Reshaping a minibinder's interface with a glyoxalase

A glutamate stood out in this binding site, a negative charge on a strand in a surface rich in aromatic and other hydrophobic side chains. It belonged to our target, a glyoxalase from Actinomycetes, and facing it was an 88-residue helical minibinder.

The target: MRIFRTYARVYATDLDAALSPLTALTGEPITTRFTMPNGLELATVGRILVVAGDERTLEPYRATSATLIVDDLDECQARLTRTGAEIVRGPQAAPTGRNLTARLPGGAQIEYVEWDEAQWERAGGRPAASNPS

The starting binder: GKTKDEIVKEVVLEISYFGGSFFEEDPEAEGAFVLANAYVVFGSEEEAKEWIKKNYPKYYEEVKDLSVPEEYKKMAIKQYKTKLELEQ

Structure prediction before any mutation:
């Protein structure tokens, strides 16, 4: 299993108020920004994923502190199970792969998003993979 | 710039990577939202569905019988404008 990217999650009630200091602090541009049908607003600044909305809508997701983009969700889940993690959401299908969320022993809750290497390479966004074989 | 094909691929990728877990309770909502974002870029629901059929054939089965809700169309228009602004 390989982790392609890690995003720290920042929760806020006002997206613009959260983004302004993050762009100033990091020097990174806003690279993704959109609103979900449930009203949550999502944006990325460097490797920070900001999730903004009213407190009631945020509440079910606040426990998740990070999102990891991984190459093999089945192996990821097997490793999580061996460490005693609890799967709290998914695996769940999406257009480009699957995702799941797990709570580790000790309480950390992390989302894992499967990366389809073929689709990512066709989209021109994939970094060079290590080639162990 | 980017072609319509490249723009739609990026939007679908972003929805999948960052938004996917927020659809856990409503898989038809996810499909309709993906379709709405492709619709706005291509200007045609039929073109959007054909593009999804070509690029994500398994996922096409989820969207082929859906229509784009007006609310999702409005959201997707804002997303498309935002994406163009961020690329400047």
């Amino acid at each position: 299993m390989r982790i392609f990217r890690t995003y720290a999650r920042v929760y806020a009630t006002d997206l613009d108020a959260a983004l302004s200091p993050l762009t100033a602090l990091t020097g990174e541009p806003i690279t993704t920004r959109f609103t979900m049908p449930n009203g949550l607003e999502l944006a990325t600044v460097g490797r920070i994923l900001v999730v903004a909305g009213d407190e009631r809508t945020l509440e079910p997701y606040r426990a998740t502190s990070a999102t990891l983009i991984v190459d093999d969700l089945d192996e990821c889940q097997a490793r999580l199970t061996r460490t005693g993690a609890e799967i709290v959401r998914g695996p769940q299908a999406a257009p480009t792969g699957r995702n799941l969320t797990a709570r580790l022993p000790g309480g950390a809750q992390i989302e894992y998003v499967e990366w389809d290497e073929a689709q990512w390479e066709r989209a021109g966004g994939r970094p060079a993979a290590s080639n162990p074989s | 710039g980017k072609t319509k094909d490249e723009i739609v691929k990026e939007v679908v990728l972003e929805i999948s990577y960052f938004g996917g877990s927020f659809f856990e309770e409503d898989p038809e909502a996810e499909g309709a939202f993906v379709l709405a974002n492709a619709y706005v870029v291509f200007g045609s629901e039929e073109e959007a569905k054909e593009w999804i059929k070509k690029n994500y054939p398994k996922y096409y089965e989820e969207v082929k019988d859906l229509s784009v809700p007006e609310e999702y169309k409005k959201m997707a228009i804002k997303q498309y404008k935002t994406k163009l602004e961020l690329e400047q």

That glutamate was the target's E111, and the binder's first helix lay across the site beside it. All structures and binding effects here were computed, not measured. Each mutant was made from the best design so far, the baseline, and compared with it.

1. The F23D, E24R and M75F mutant was set against the starting baseline, and its predicted binding was far inferior. Binder F23 and M75 had rested on the target's M36 and P37, while binder E24 had formed a salt bridge with target R89. A charge on that hydrophobic patch, or arginine facing arginine, could have been costly, but no reliable placement emerged to check either idea.

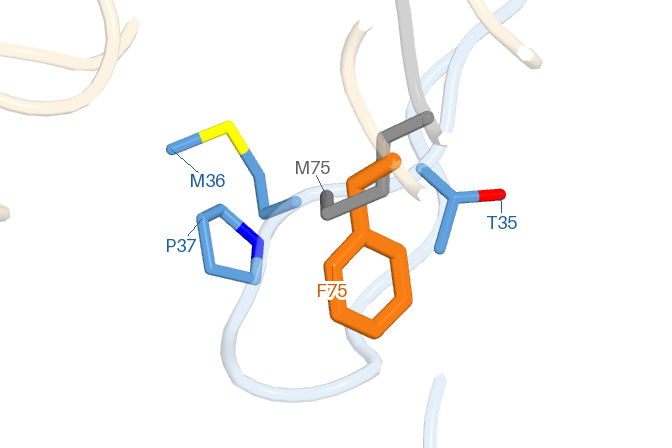
M75F is shown near target T35, M36 and P37, with the old side chain gray, the new one orange and target residues blue. In every panel, a dashed line is a polar contact in that particular model; some don't hold up in repeat predictions, and the text doesn't count them.

2. Next came S21E, and predicted affinity improved over the baseline. This first-helix serine had hydrogen-bonded to target E111. The longer glutamate reached a salt bridge with target R9 and a hydrogen bond with target T64, which perhaps outweighed the nearby like charge of E111 in this design. S21E was carried forward.

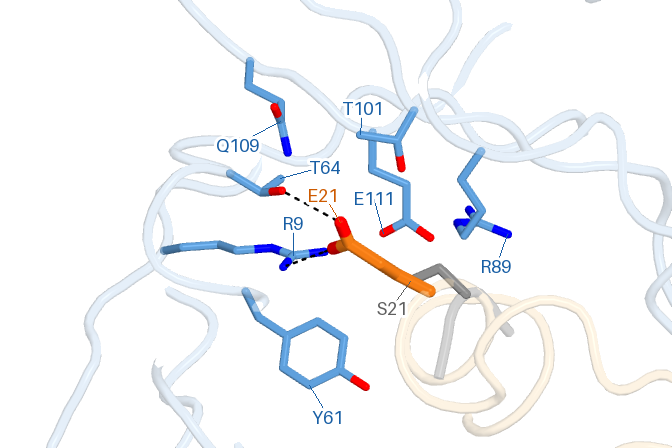
S21E is shown among target R9, Y61, T64, R89 and E111.

3. Taken as a pair, E21Q and E24V were predicted to make binding far looser. They removed the charge that paired with target R9 and a loop side chain that hydrogen-bonded to target Y61. The complex could not be modelled with confidence, so neither loss could be singled out.

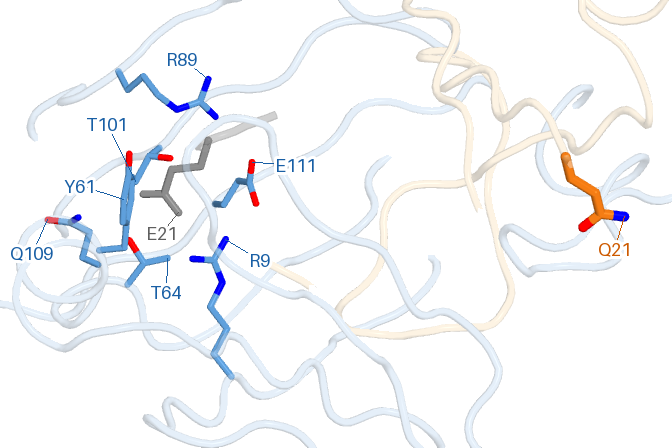
E21Q is laid onto the earlier design's pose, near target R9, T64 and E111.

4. With E25N, E30M and Q79N, predicted binding improved. In the binder's loop, N25 kept the glutamate's contacts with target R89, G90 and Q92. In the second helix, M30 traded a hydrogen bond to target Q92 for packing against it, and stayed on target A94. In the fifth helix, the shorter N79 bonded to the target backbone at T35 instead of R33. Any of these could have helped, and all three entered the baseline.

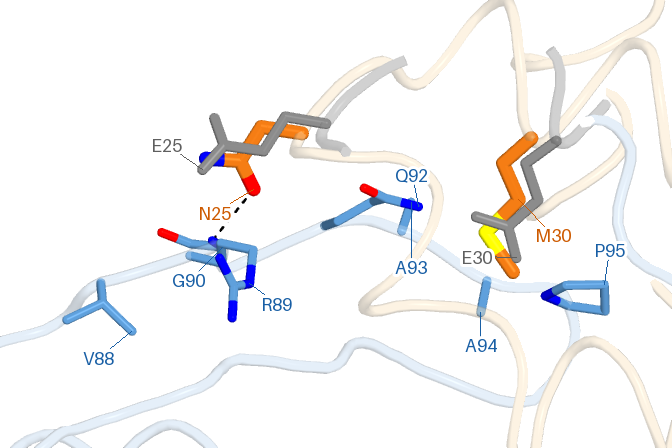
E25N and E30M are shown beside target R89, G90, Q92 and A94.

5. In terms of predicted binding, E10Q, E14H and E21Y made a large step backward. Binder position 10 had hardly reached the target, and H14 kept its packing against target T32 and F34. Tyrosine at 21, however, gave up the glutamate's salt bridges to target R9 and R89 and its hydrogen bonds. A bulky ring in that polar pocket was the likeliest culprit, though it was not tested alone.

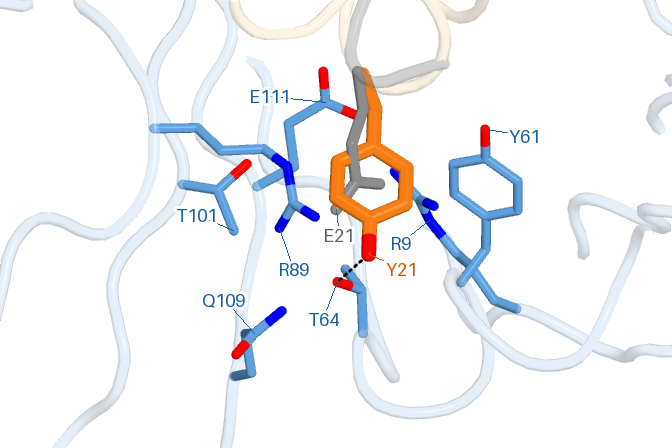
E21Y is shown among target R9, Y61, R89, T101 and E111.

6. The F18H, F22I and N25F mutant was compared with the baseline, and its modelled binding was inferior. In the first helix, H18 lost touch with target T32, and I22 left target V51 while picking up M36. Loop residue F25 made no lasting contact where asparagine had hydrogen-bonded to target G90 and Q92. The cost may have been shared.

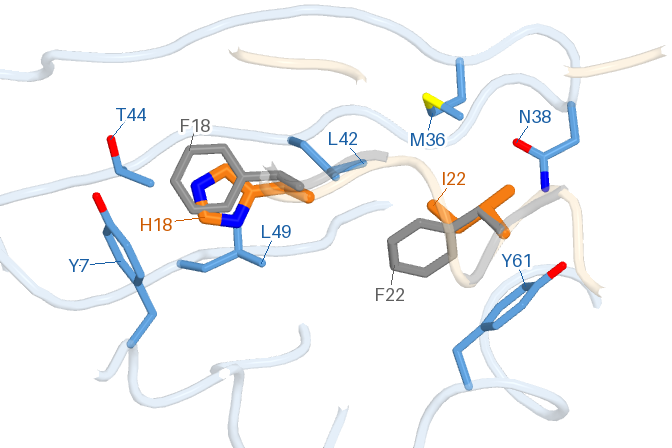
F18H and F22I are shown with target Y7, M36, L42, L49 and Y61.

7. For F18N, the verdict was diminished predicted affinity. The binder's phenylalanine had filled a pocket formed by target Y7, T32, F34, T44 and L49, whereas asparagine reached only F34 and L49. This single change suggested that the pocket preferred a large nonpolar ring to a small polar amide.

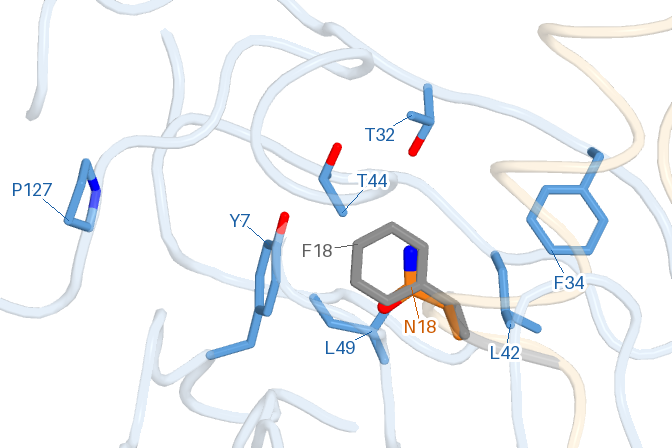
F18N is shown among target Y7, T32, F34, T44 and L49.

8. Taken together, F22L and M30K gave a mutant expected to bind about as tightly as the baseline. Leucine kept hydrophobic contact with target L40, L42 and Y61. Lysine replaced methionine's packing with hydrogen bonds to target Q92, N99 and the A93 backbone. Both may have been fair substitutes, or their effects may have cancelled. Neither was kept.

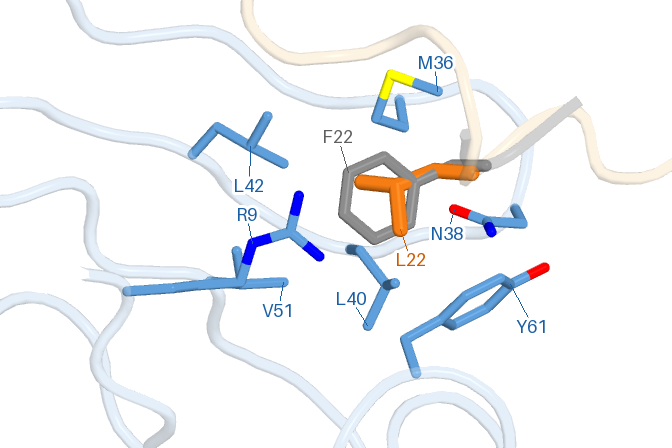
F22L is shown among target M36, L40, L42, V51 and Y61.

9. With I15K and Y56K, predicted binding held steady. Binder K15 still leaned on target F34, and loop residue K56 stayed against target P95, adding a hydrogen bond to its backbone and a salt bridge to target D116. Lost packing by binder V12 and L13 may have offset those additions. The baseline stayed as it was.

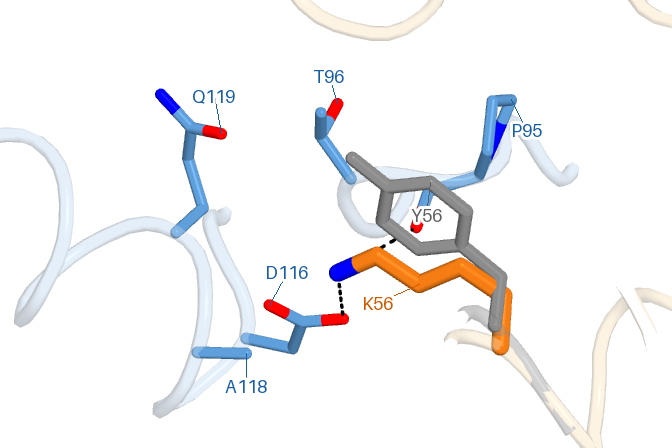
Y56K is shown near target P95, T96, D116 and Q119.

10. For modelled binding, F33M, N79Y and K83R were a major setback. In the second helix, M33 held on to target P37 but lost M36. Binder Y79 exchanged the hydrogen bond to the target's T35 backbone for one to T32, while position 83 went from a glancing contact to nothing stable. Disturbing the fit along this stretch of the target was a plausible cause.

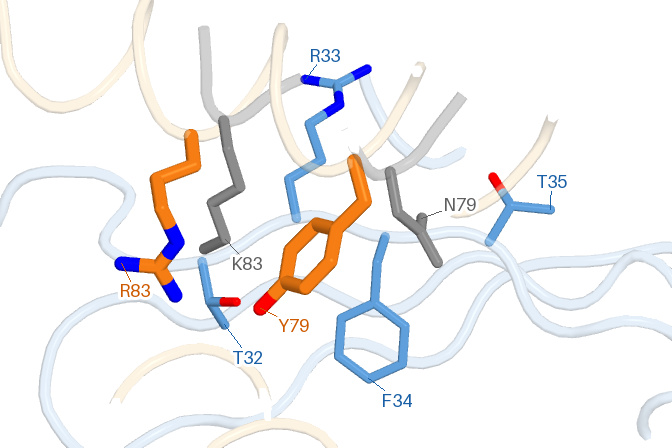
N79Y and K83R are shown along target T32, R33, F34 and T35.

11. The E21Q mutant was set against the baseline, and its computed binding was inferior. Glutamine hydrogen-bonded to target R9 and E111, but lost the salt bridges to target R9 and R89 and the hydrogen bonds to T64 and T101. For a side chain of this length, the negative charge seemed to help.

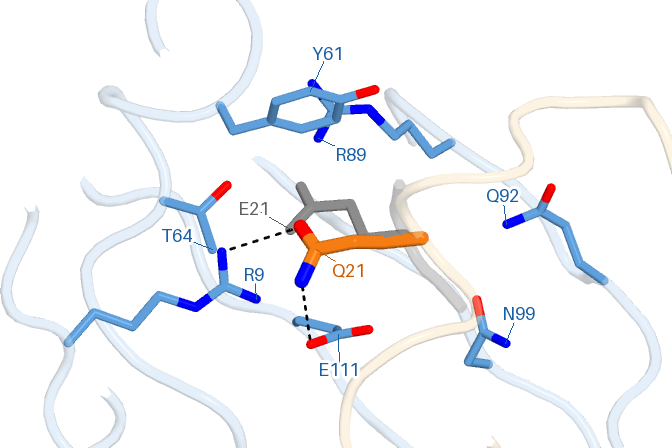
E21Q is shown among target R9, T64, R89 and E111.

12. Then came V8A with E21S, and predicted affinity improved. Binder position 8 had no persistent target contact before or after. Serine, the original residue at 21, surrendered the salt bridges but hydrogen-bonded to target E111 without placing a like charge beside it. Why did this succeed when S21E had also been a gain? Relief of repulsion, an indirect effect of A8 or the changes adopted in between might have mattered, but the contacts did not settle it. Both changes were carried forward.

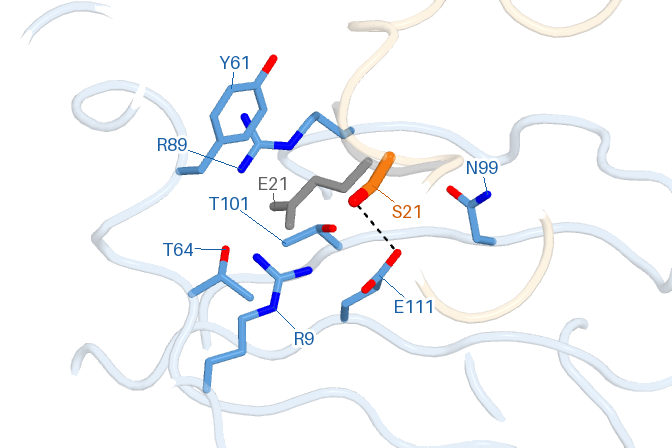
E21S is shown among target R9, R89, T101 and E111.

13. Taken alone, M30G was predicted to make binding far less tight. Methionine had lain against target A94, and glycine had no side chain to offer. Glycine also tends to destabilize helices, so a loosened second helix may have added to the cost of that small lost contact.

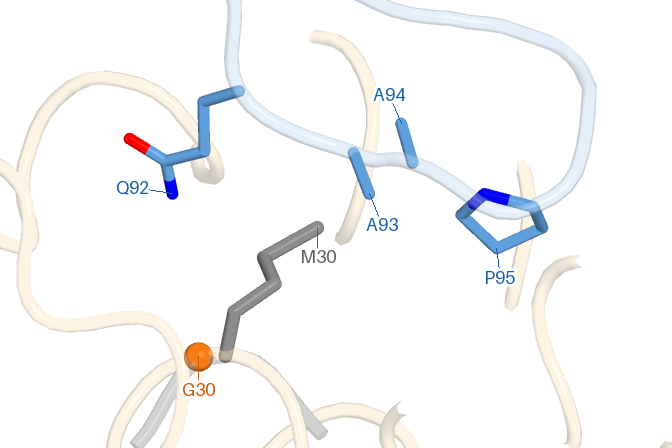
M30G is shown beside target Q92, A93, A94 and P95.

14. With S16F, N25T and L86H, predicted binding weakened sharply. Binder S16 had hydrogen-bonded to both the side chain and backbone of target T96. Phenylalanine packed there but could bond only through its own backbone. Binder T25 lost the backbone hydrogen bond to target Q92, and H86 let go of target I30, T32 and R33. Each change removed something, so none could take the blame alone.

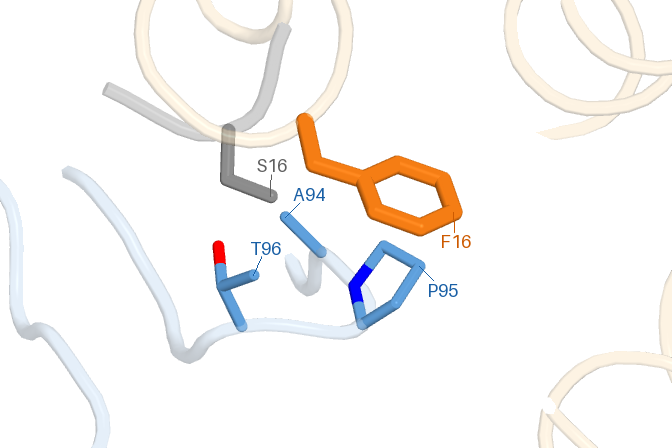
S16F is shown beside target A94, P95 and T96.

15. In terms of expected binding, F22K, N25D and N79I were a long step backward. Binder F22 had nestled among target L40, L42, V51, Y61 and R9, probably poor surroundings for a positive charge. Binder N25 and N79 had hydrogen-bonded to target Q92 and T35, respectively. The mutant had no trustworthy docked arrangement, leaving its new contacts unknown.

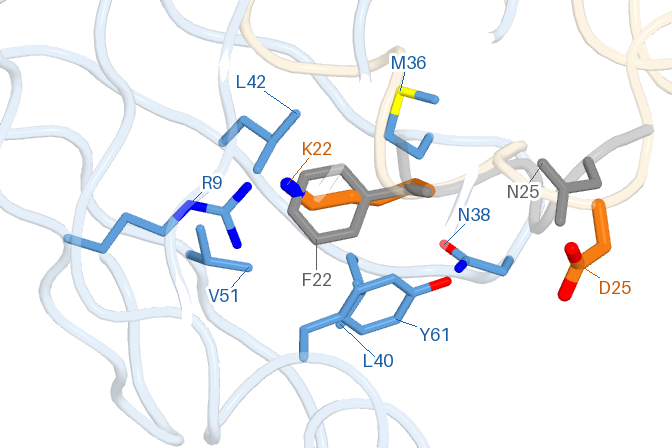
F22K and N25D are shown with target R9, L40, L42, V51 and Y61.

16. The G19V, F22Y and Y59V mutant was weighed against the baseline, and its predicted binding was poorer. The binder shifted, and Y22 left the phenylalanine's pocket for target M36, P37 and N38. Binder V19 met target P95, which V59 only grazed where tyrosine had covered A93 through P95. Extra bulk at 19 or the new hydroxyl at 22 might have forced the move.

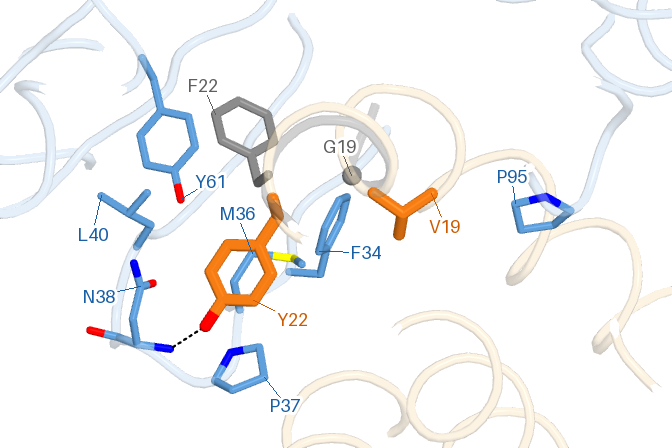
F22Y and G19V are shown with target M36, P37, N38 and P95.

17. For K2N, F22M and N25T, predicted affinity was greatly diminished. Binder position 2 stayed clear of the interface. Binder M22 retained target L42, V51 and Y61 but lost R9 and L40, and T25 no longer held target Q92. Poorer pocket filling, a disturbed loop or both could have been responsible.

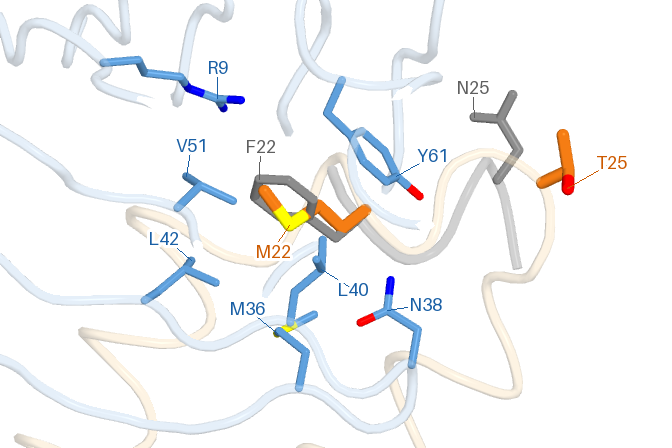
F22M and N25T are shown with target R9, L40, L42, V51 and Y61.

18. On its own, K78N was expected to leave binding about as tight as before. This fifth-helix lysine had only brushed target T35, and asparagine made no regular contact, so there was apparently little to lose. The change was not kept.

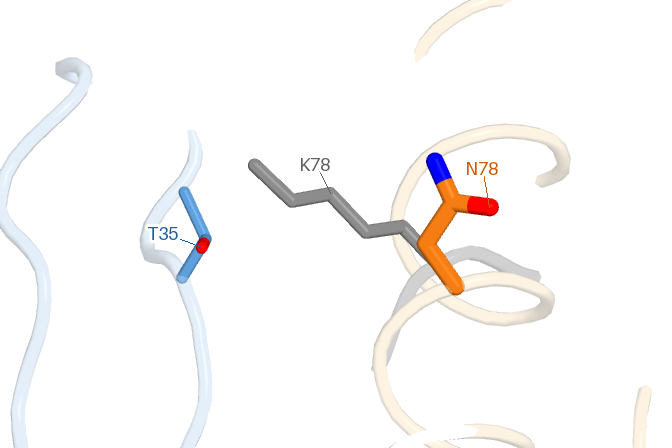
K78N is shown near target T35.

The best design was therefore mutant 12, which carried V8A, E25N, E30M and Q79N, with position 21 back at serine. Its predicted binding was far better than that of the starting binder, and its interface was modelled with confidence.

Its sequence: GKTKDEIAKEVVLEISYFGGSFFENDPEAMGAFVLANAYVVFGSEEEAKEWIKKNYPKYYEEVKDLSVPEEYKKMAIKNYKTKLELEQ

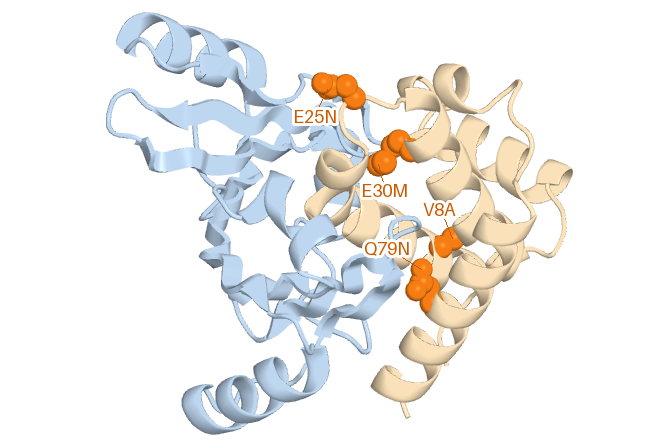
The whole final complex is shown with the target pale blue, the binder pale orange and side chains that differ from the start as orange spheres.

So what did this target want from a binder? The predictions favored a first helix with hydrophobic anchors: phenylalanine at 18 against target Y7, F34 and L49, and phenylalanine, or possibly leucine, at 22 against target L40, L42 and Y61. Alongside these, the best design used serines at 16 and 21 to hydrogen-bond with target T96 and E111. Glutamate was also workable at 21, and did better than glutamine.

Beyond that helix, the predictions favored a long side chain such as methionine at binder position 30, against target A94. They also favored designs with asparagines at 25 and 79 and hydrophobic residues at 23, 33, 75 and 86, although that evidence came from combined changes. The clearest things to avoid were a small polar residue at binder position 18 and glycine at 30. More tentatively, the predictions argued against bulky rings at 16 or 21, charges at 22 or 23, and replacing the binder's N25.